# Side-chain substitutions in a minibinder against a Rhodococcus DUF3263 protein

The target is a DUF3263 domain-containing protein from Rhodococcus.

Target sequence: MHLRLVPPPEDPKPTPPRPAPDLGWVRRSLGWCDLLRRERSLTGTEQALVVYAIEWAPYGGADAESVFVKFGVHRSKFLHMVQAAMTPRSTEPRRFTAVKAGLCQELLHAWQPSPDQASYGM

Starting binder sequence: HLTLEESLRRARRFLRRPYRKQRAIVAALGGEAAREHTEHFIEILQKEAKERSPPHRRLIEEVIREVRAQ

This is the structural model for those sequences.
Amino acid sequence: MHLRLVPPPEDPKPTPPRPAPDLGWVRRSLGWCDLLRRERSLTGTEQALVVYAIEWAPYGGADAESVFVKFGVHRSKFLHMVQAAMTPRSTEPRRFTAVKAGLCQELLHAWQPSPDQASYGM
Amino acid sequence: HLTLEESLRRARRFLRRPYRKQRAIVAALGGEAAREHTEHFIEILQKEAKERSPPHRRLIEEVIREVRAQ
Repeated sequence: MHLRLVPPPEDPKPTPPRPAPDLGWVRRSLGWCDLLRRERSLTGTEQALVVYAIEWAPYGGADAESVFVKFGVHRSKFLHMVQAAMTPRSTEPRRFTAVKAGLCQELLHAWQPSPDQASYGM
Repeated sequence: HLTLEESLRRARRFLRRPYRKQRAIVAALGGEAAREHTEHFIEILQKEAKERSPPHRRLIEEVIREVRAQ
């Protein structure tokens, strides 16, 4: 299986409002991330952050210890860095800006702790 | 700062949470889609293991074995 796919010619389809552990979504999102990097709408460091966020999104995101081991930051800071990576660049096509906004929204939603995950003791 | 033992205890909890969610996804999907999710989960765990110290790598490898036994 090649994870490096050309993104669809249209904007990414809306992801359901709830977290959807859909591998189709993962493959499409990784494809967009690779295209954004190739077109210099993401730096290599930004790509690494976003790829990690996408890969763990079906499982509610990685927990704080894994994030800290990988990136040296707390989970909340990591998510702020992902959000910053998705900030529009003045030189990029508007289509890429729209892709970034949609992907960021989906990632932040997928990474939100559920009441069960945030508090095992509840 | 966390001791090694405390760090391993937290890692066990982390691996249990994604593992439980992966099991729920596999049960809901079935068939080829379930196999694809299992393969994806194993792949990201293998990537995680490469970046961890040997005690943490061993924990991740235990989870991979459990996933493969499902």

All structures and changes in binding described here are computed predictions, not measurements.

## The second helix and its neighbours

The first mutant carries p.Ile44Phe. In the parent, meaning the best design so far, Ile44 lies on the binder's second helix against target Glu55, Trp56 and Tyr59. Under this substitution, the interface is predicted to become far weaker. The mutant cannot be placed reliably on the target, so its contacts are unknown, but a rigid ring may be too bulky here.

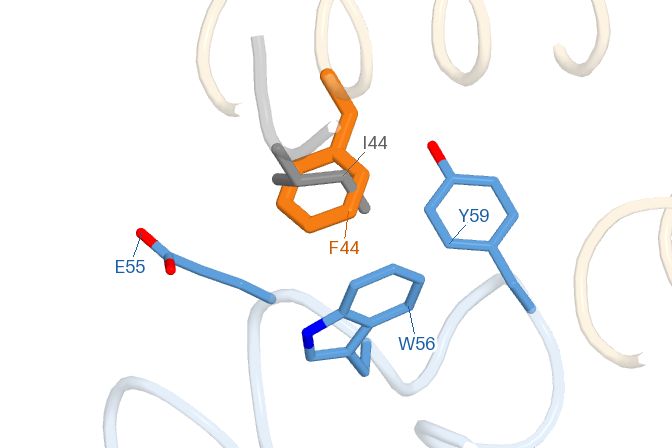
Binder p.Ile44Phe beside target Glu55, Trp56 and Tyr59, with the old side chain gray, the new one orange and the target's residues blue. In every panel, a dashed line is a polar contact in that particular model; a bond that most other predictions lack is treated as absent in the text.

In p.Leu45Met/p.Glu51Leu, the binder gives up a leucine that grazes target Trp56 and a glutamate that forms a salt bridge with target Lys70. The computed effect on binding is neutral, and the parent stays. Met45 remains marginal, while Leu51 rests against target Val69 and Lys70, so nonpolar contact may compensate for the lost charge pair.

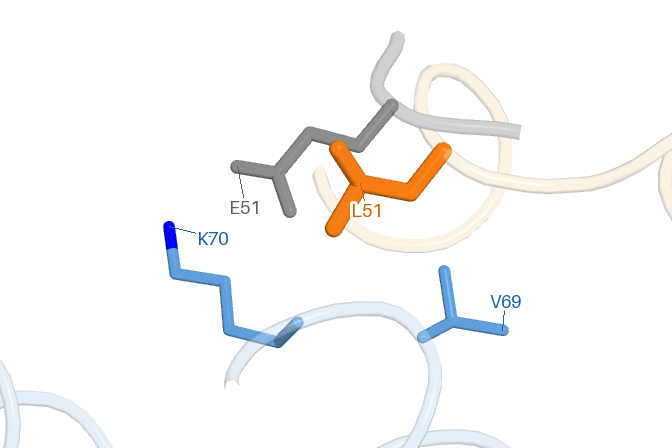
Binder p.Glu51Leu with target Val69 and Lys70.

The mutant p.Glu48Val/p.Glu51Asp shortens that same glutamate and replaces Glu48, which hydrogen-bonds to target Tyr52 and Ser66. Its predicted affinity is lower. Asp51 keeps the salt bridge and Val48 meets target Trp56, but the binder shifts, and its Arg52 and His56 lose hydrogen bonds to target Ser66 and Glu65. Disruption of this polar network is a plausible cause, although neither substitution is isolated.

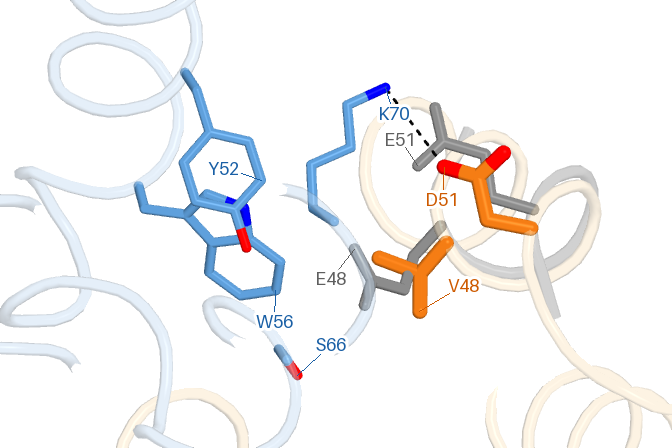
Binder p.Glu48Val/p.Glu51Asp with target Tyr52, Trp56, Ser66 and Lys70.

Binder Glu36 only brushes target Leu23 and Arg27. If p.Glu36Thr is made, binding is expected to be much poorer. Thr36 sits against Leu23, and binder Arg17 gains a hydrogen bond to target Gln117, but binder His40 loses its packing with target Glu55. Threonine removes a charge near Arg27 and suits helices poorly, which may matter, though the contacts hardly explain so large a loss.

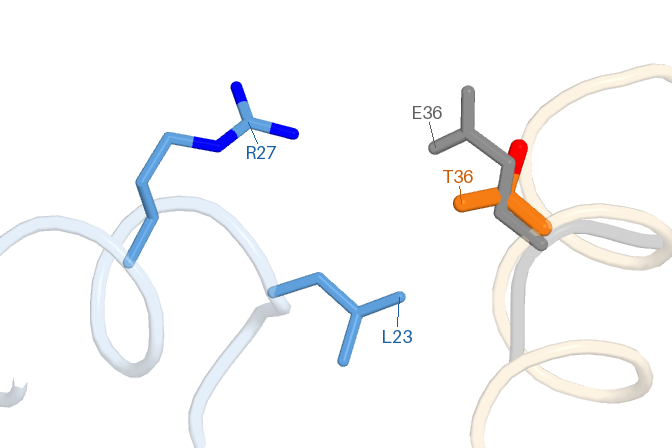
Binder p.Glu36Thr with target Leu23 and Arg27.

## Around target Tyr59

The substitution p.Lys21Pro falls in the binder's first helix, where the lysine lies along target Tyr59. With it in place, the modelled binder holds the target far less well. Pro21 still reaches Tyr59, but binder His40 no longer presses against target Glu55. Proline lacks the amide hydrogen needed for helical hydrogen bonding, so the cost probably arises in the backbone.

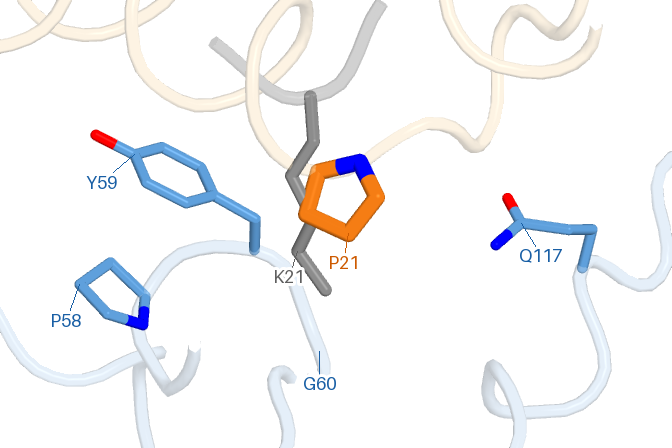
Binder p.Lys21Pro with target Pro58, Tyr59, Gly60 and Gln117.

Binder Phe41 meets target Tyr59 from the second helix, and p.Phe41Tyr adds a hydroxyl to its ring. The interface is predicted to become neither stronger nor weaker, so the parent is kept. The ring contact survives, and a backbone hydrogen bond appears between binder His37 and Tyr59. The hydroxyl seems tolerated but of little use.

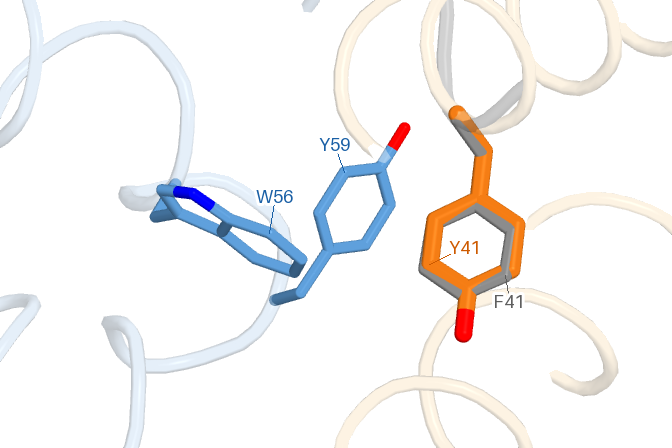
Binder p.Phe41Tyr with target Trp56 and Tyr59.

The next mutant, p.Ile25Phe, enlarges a first-helix residue that also rests against target Tyr59. The computed verdict on binding is unfavorable. Phe25 touches both Pro58 and Tyr59 of the target, yet binder His56 loses its hydrogen bond to target Glu65. The ring may fit less well than isoleucine and disturb the binder's seating.

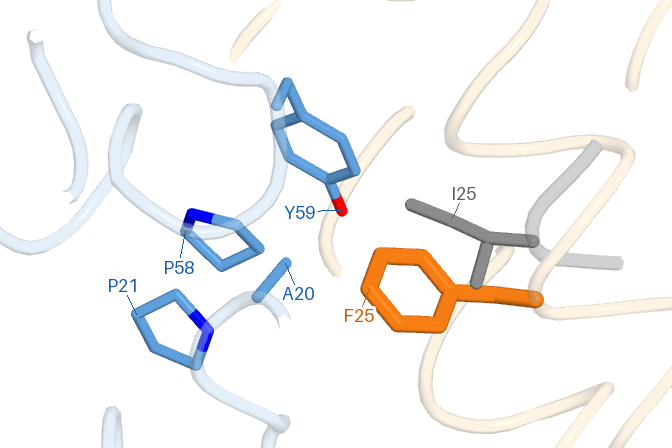
Binder p.Ile25Phe with target Ala20, Pro21, Pro58 and Tyr59.

## The helix ends and the loops they face

The mutant p.Glu51His replaces the binder's salt-bridge partner for target Lys70. After this change, the predicted affinity is higher, and the mutant becomes the parent. His51 lies against target Val69 and Lys70. The binder also shifts: its Phe14 moves from target Asp63 to Glu65, and its His37 gains a backbone hydrogen bond to target Tyr59. Leucine reached the same two residues without a gain, albeit alongside another substitution, so histidine's flat, polar ring or the adjusted pose may be what helps.

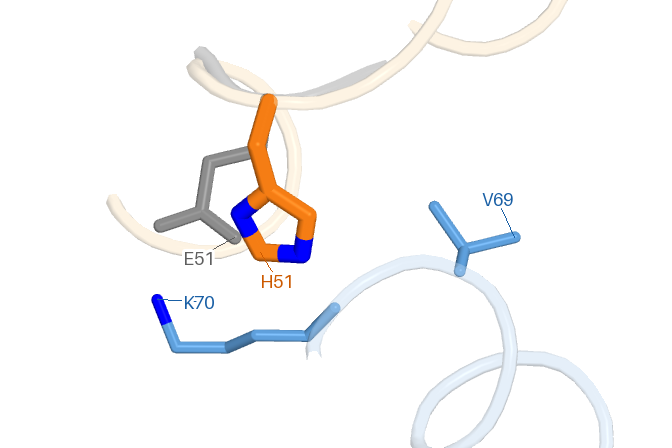
Binder p.Glu51His with target Val69 and Lys70.

On this new parent, p.Ile25Gln puts a polar side chain where isoleucine contacts target Tyr59. Binding is likely to be poorer, according to the prediction. Gln25 retains that contact and adds a hydrogen bond to the backbone of target Pro58. Since phenylalanine also fares worse despite reaching further, the site appears to prefer a compact aliphatic group.

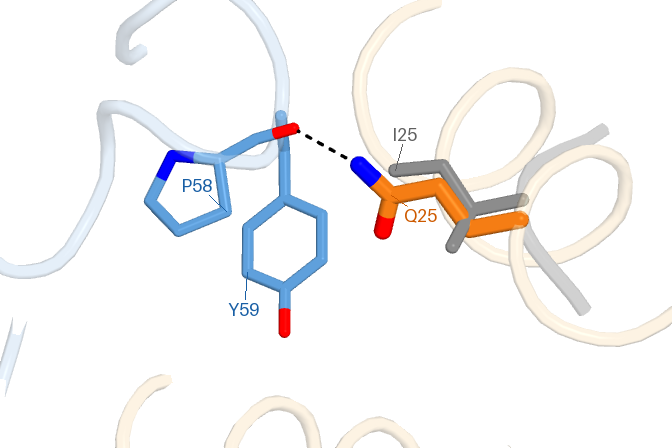
Binder p.Ile25Gln with target Pro58 and Tyr59.

The pair p.Glu36Gln/p.Arg52Lys alters a glutamate at the fringe of target Leu23 and a loop arginine. In the parent, that arginine forms a salt bridge with target Glu65, hydrogen-bonds to Ser66 and leans on Val69. The mutant is modelled as binding much worse. Gln36 stays peripheral, Lys52 only skims Val69, and binder His51 and His37 lose their links to target Val69, Lys70 and Tyr59. Lysine probably cannot reproduce the guanidinium group's spread of interactions. However, p.Glu36Thr is very costly alone, so losing Glu36 may contribute too.

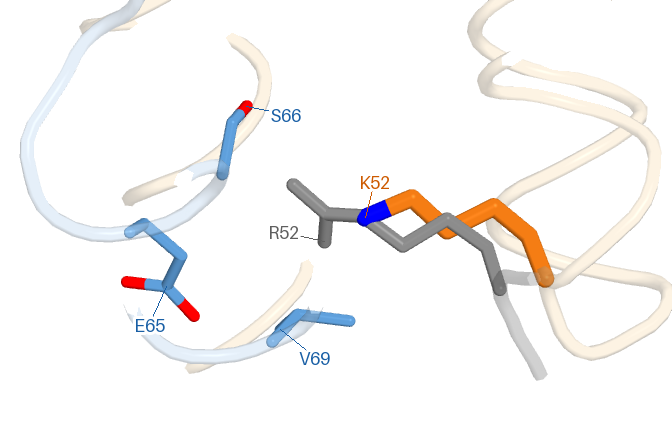
Binder p.Arg52Lys with target Glu65, Ser66 and Val69.

## The surface around target Trp56

With p.Ile44Tyr, a phenol replaces the binder isoleucine set among target Glu55, Trp56 and Tyr59. The interface is expected to become far weaker. As with phenylalanine, no trustworthy bound arrangement emerges. The agreement between the two suggests that this site has no room for an aromatic ring.

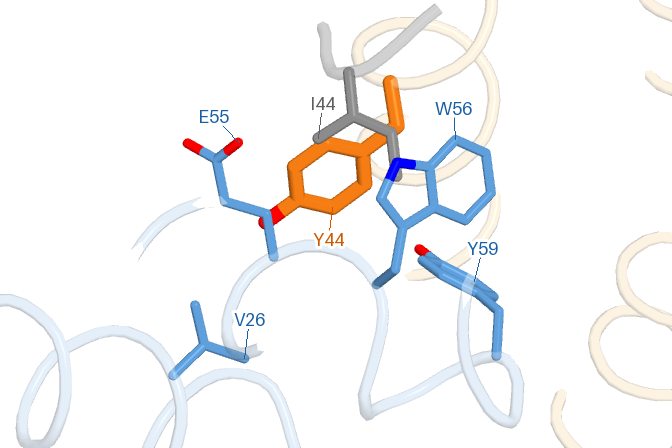
Binder p.Ile44Tyr with target Val26, Glu55, Trp56 and Tyr59.

The substitution p.Arg17Asp reverses a first-helix charge that sits near the similarly charged target Arg75. Its predicted effect on binding is neutral, and it is not carried forward. Asp17 touches and hydrogen-bonds to target Gln117 but lies near target Asp63, apparently exchanging one repulsion for another.

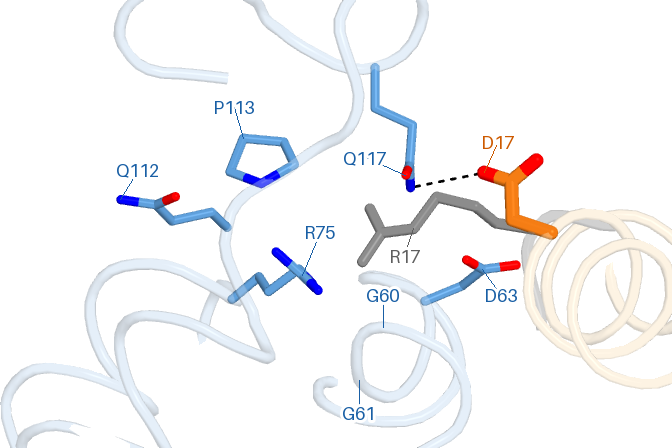
Binder p.Arg17Asp with target Asp63, Arg75 and Gln117 among the surrounding residues.

The mutant p.Arg16Phe/p.Pro18Val changes two first-helix residues: the arginine contacts target Tyr120, and the proline contacts target Trp56 and Asp63. Its computed affinity is higher, and it becomes the parent, retaining His51. Phe16 has no lasting target contact, whereas Val18 nestles against Trp56 and Tyr59. Binder Phe14 leaves target Glu65 for Trp56 and Ala62, and binder Ser7 hydrogen-bonds to Glu65, although the His37–Tyr59 and His51–Val69 contacts lapse. Removing proline may regularize the helix and improve nonpolar packing, but the gain can be credited only to the pair.

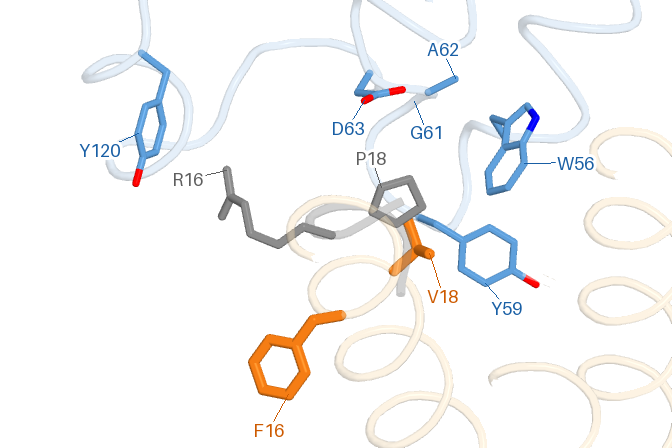
Binder p.Arg16Phe/p.Pro18Val with target Trp56, Tyr59, Ala62, Asp63 and Tyr120.

Binder Phe14 now covers target Trp56, Ala62 and Asp63. If p.Phe14Pro is made, poorer binding is predicted. Pro14 reaches only Asp63, while binder Ser7 loses its bond to target Glu65 and binder Glu48 loses contact with Trp56. Both the missing ring and a distorted helix could be responsible.

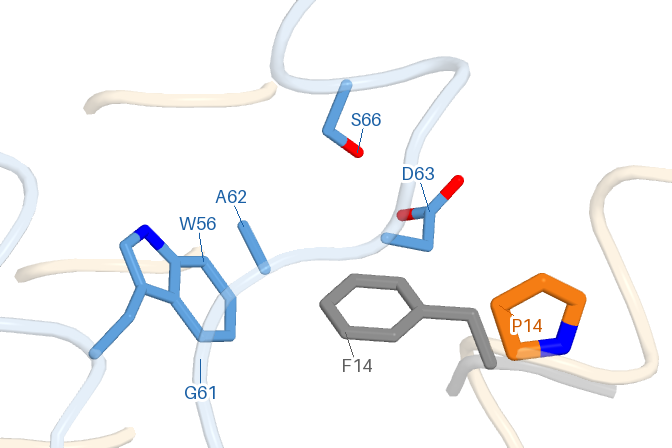
Binder p.Phe14Pro with target Trp56, Gly61, Ala62, Asp63 and Ser66.

The substitution p.Lys47Gly removes a second-helix side chain that forms a salt bridge with target Glu55. In the model, this mutant binds less well. Gly47 offers no persistent contact, and binder His40 loses both its packing and its backbone hydrogen bond with Glu55. The lysine may help secure this patch, and glycine may also loosen the helix.

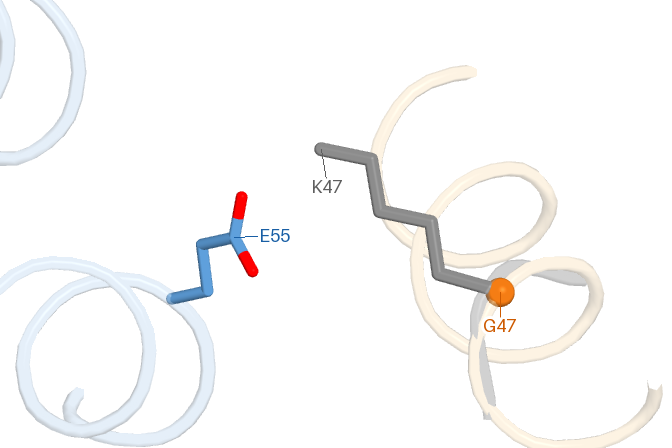
Binder p.Lys47Gly with target Glu55.

Binder Leu45 makes only glancing contact with target Trp56. Under p.Leu45Arg, the interface is predicted to become far weaker. Arg45 contacts Trp56 more fully, but binder Phe14 loses that residue, and binder Arg17 loses hydrogen bonds to the backbone of target Tyr59 and Gly61. Because methionine is tolerated in an earlier double mutant, the likely difficulty is a bulky, charged group intruding into nonpolar packing.

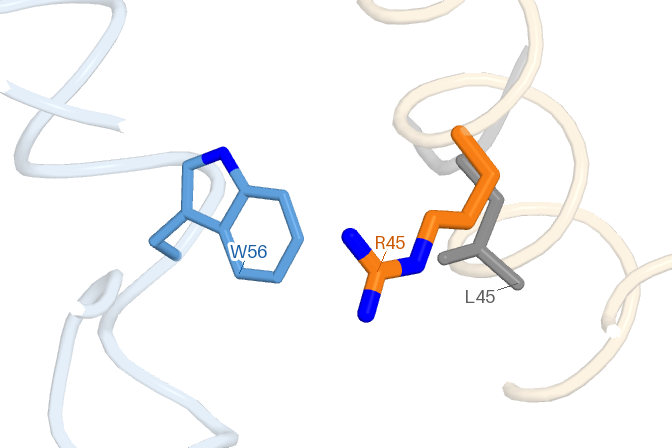
Binder p.Leu45Arg with target Trp56.

## What the target asks of a binder

The best design carries p.Arg16Phe/p.Pro18Val/p.Glu51His. It is predicted to bind far better than the starting design, with a confidently modelled interface.

Final binder sequence: HLTLEESLRRARRFLFRVYRKQRAIVAALGGEAAREHTEHFIEILQKEAKHRSPPHRRLIEEVIREVRAQ

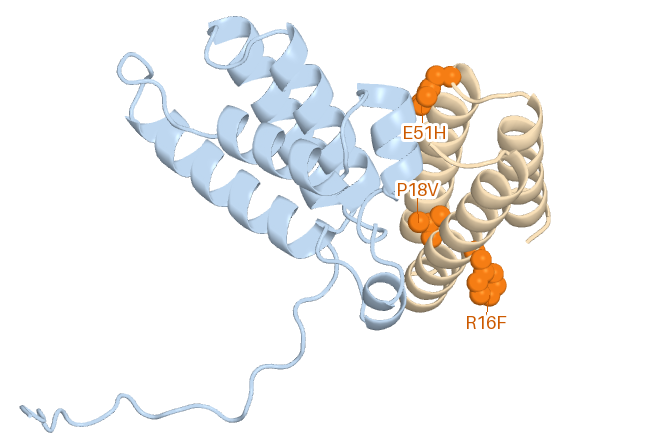
The whole final complex, with the target pale blue, the binder pale orange and the side chains that differ from the start shown as orange spheres.

The predictions favor close-fitting, largely nonpolar cover for target Trp56 and Tyr59. On the binder, this means compact aliphatic residues at 25 and 44, a nonpolar residue at 45, phenylalanine at 14, and phenylalanine or tyrosine at 41. Lys21 and Gln22 also flank Tyr59, and Val18 is favored in combination with Phe16.

Around this centre, the favored design keeps its polar partners. Binder Lys47 and His40 engage target Glu55, Glu48 bonds to target Tyr52 and Ser66, Arg52 bridges target Glu65 and Ser66, and Glu36 pairs with target Arg27. Opposite target Lys70, histidine at binder position 51 is preferred to the original glutamate, while position 17 tolerated either charge on the parent tested.

The predictions argue against aromatic rings at binder positions 25 and 44, glutamine at 25, threonine at 36, arginine at 45, proline at 14 or 21, and glycine at 47. They also caution against judging a substitution by the contact it adds, since several mutants gain one locally while losing others across the interface.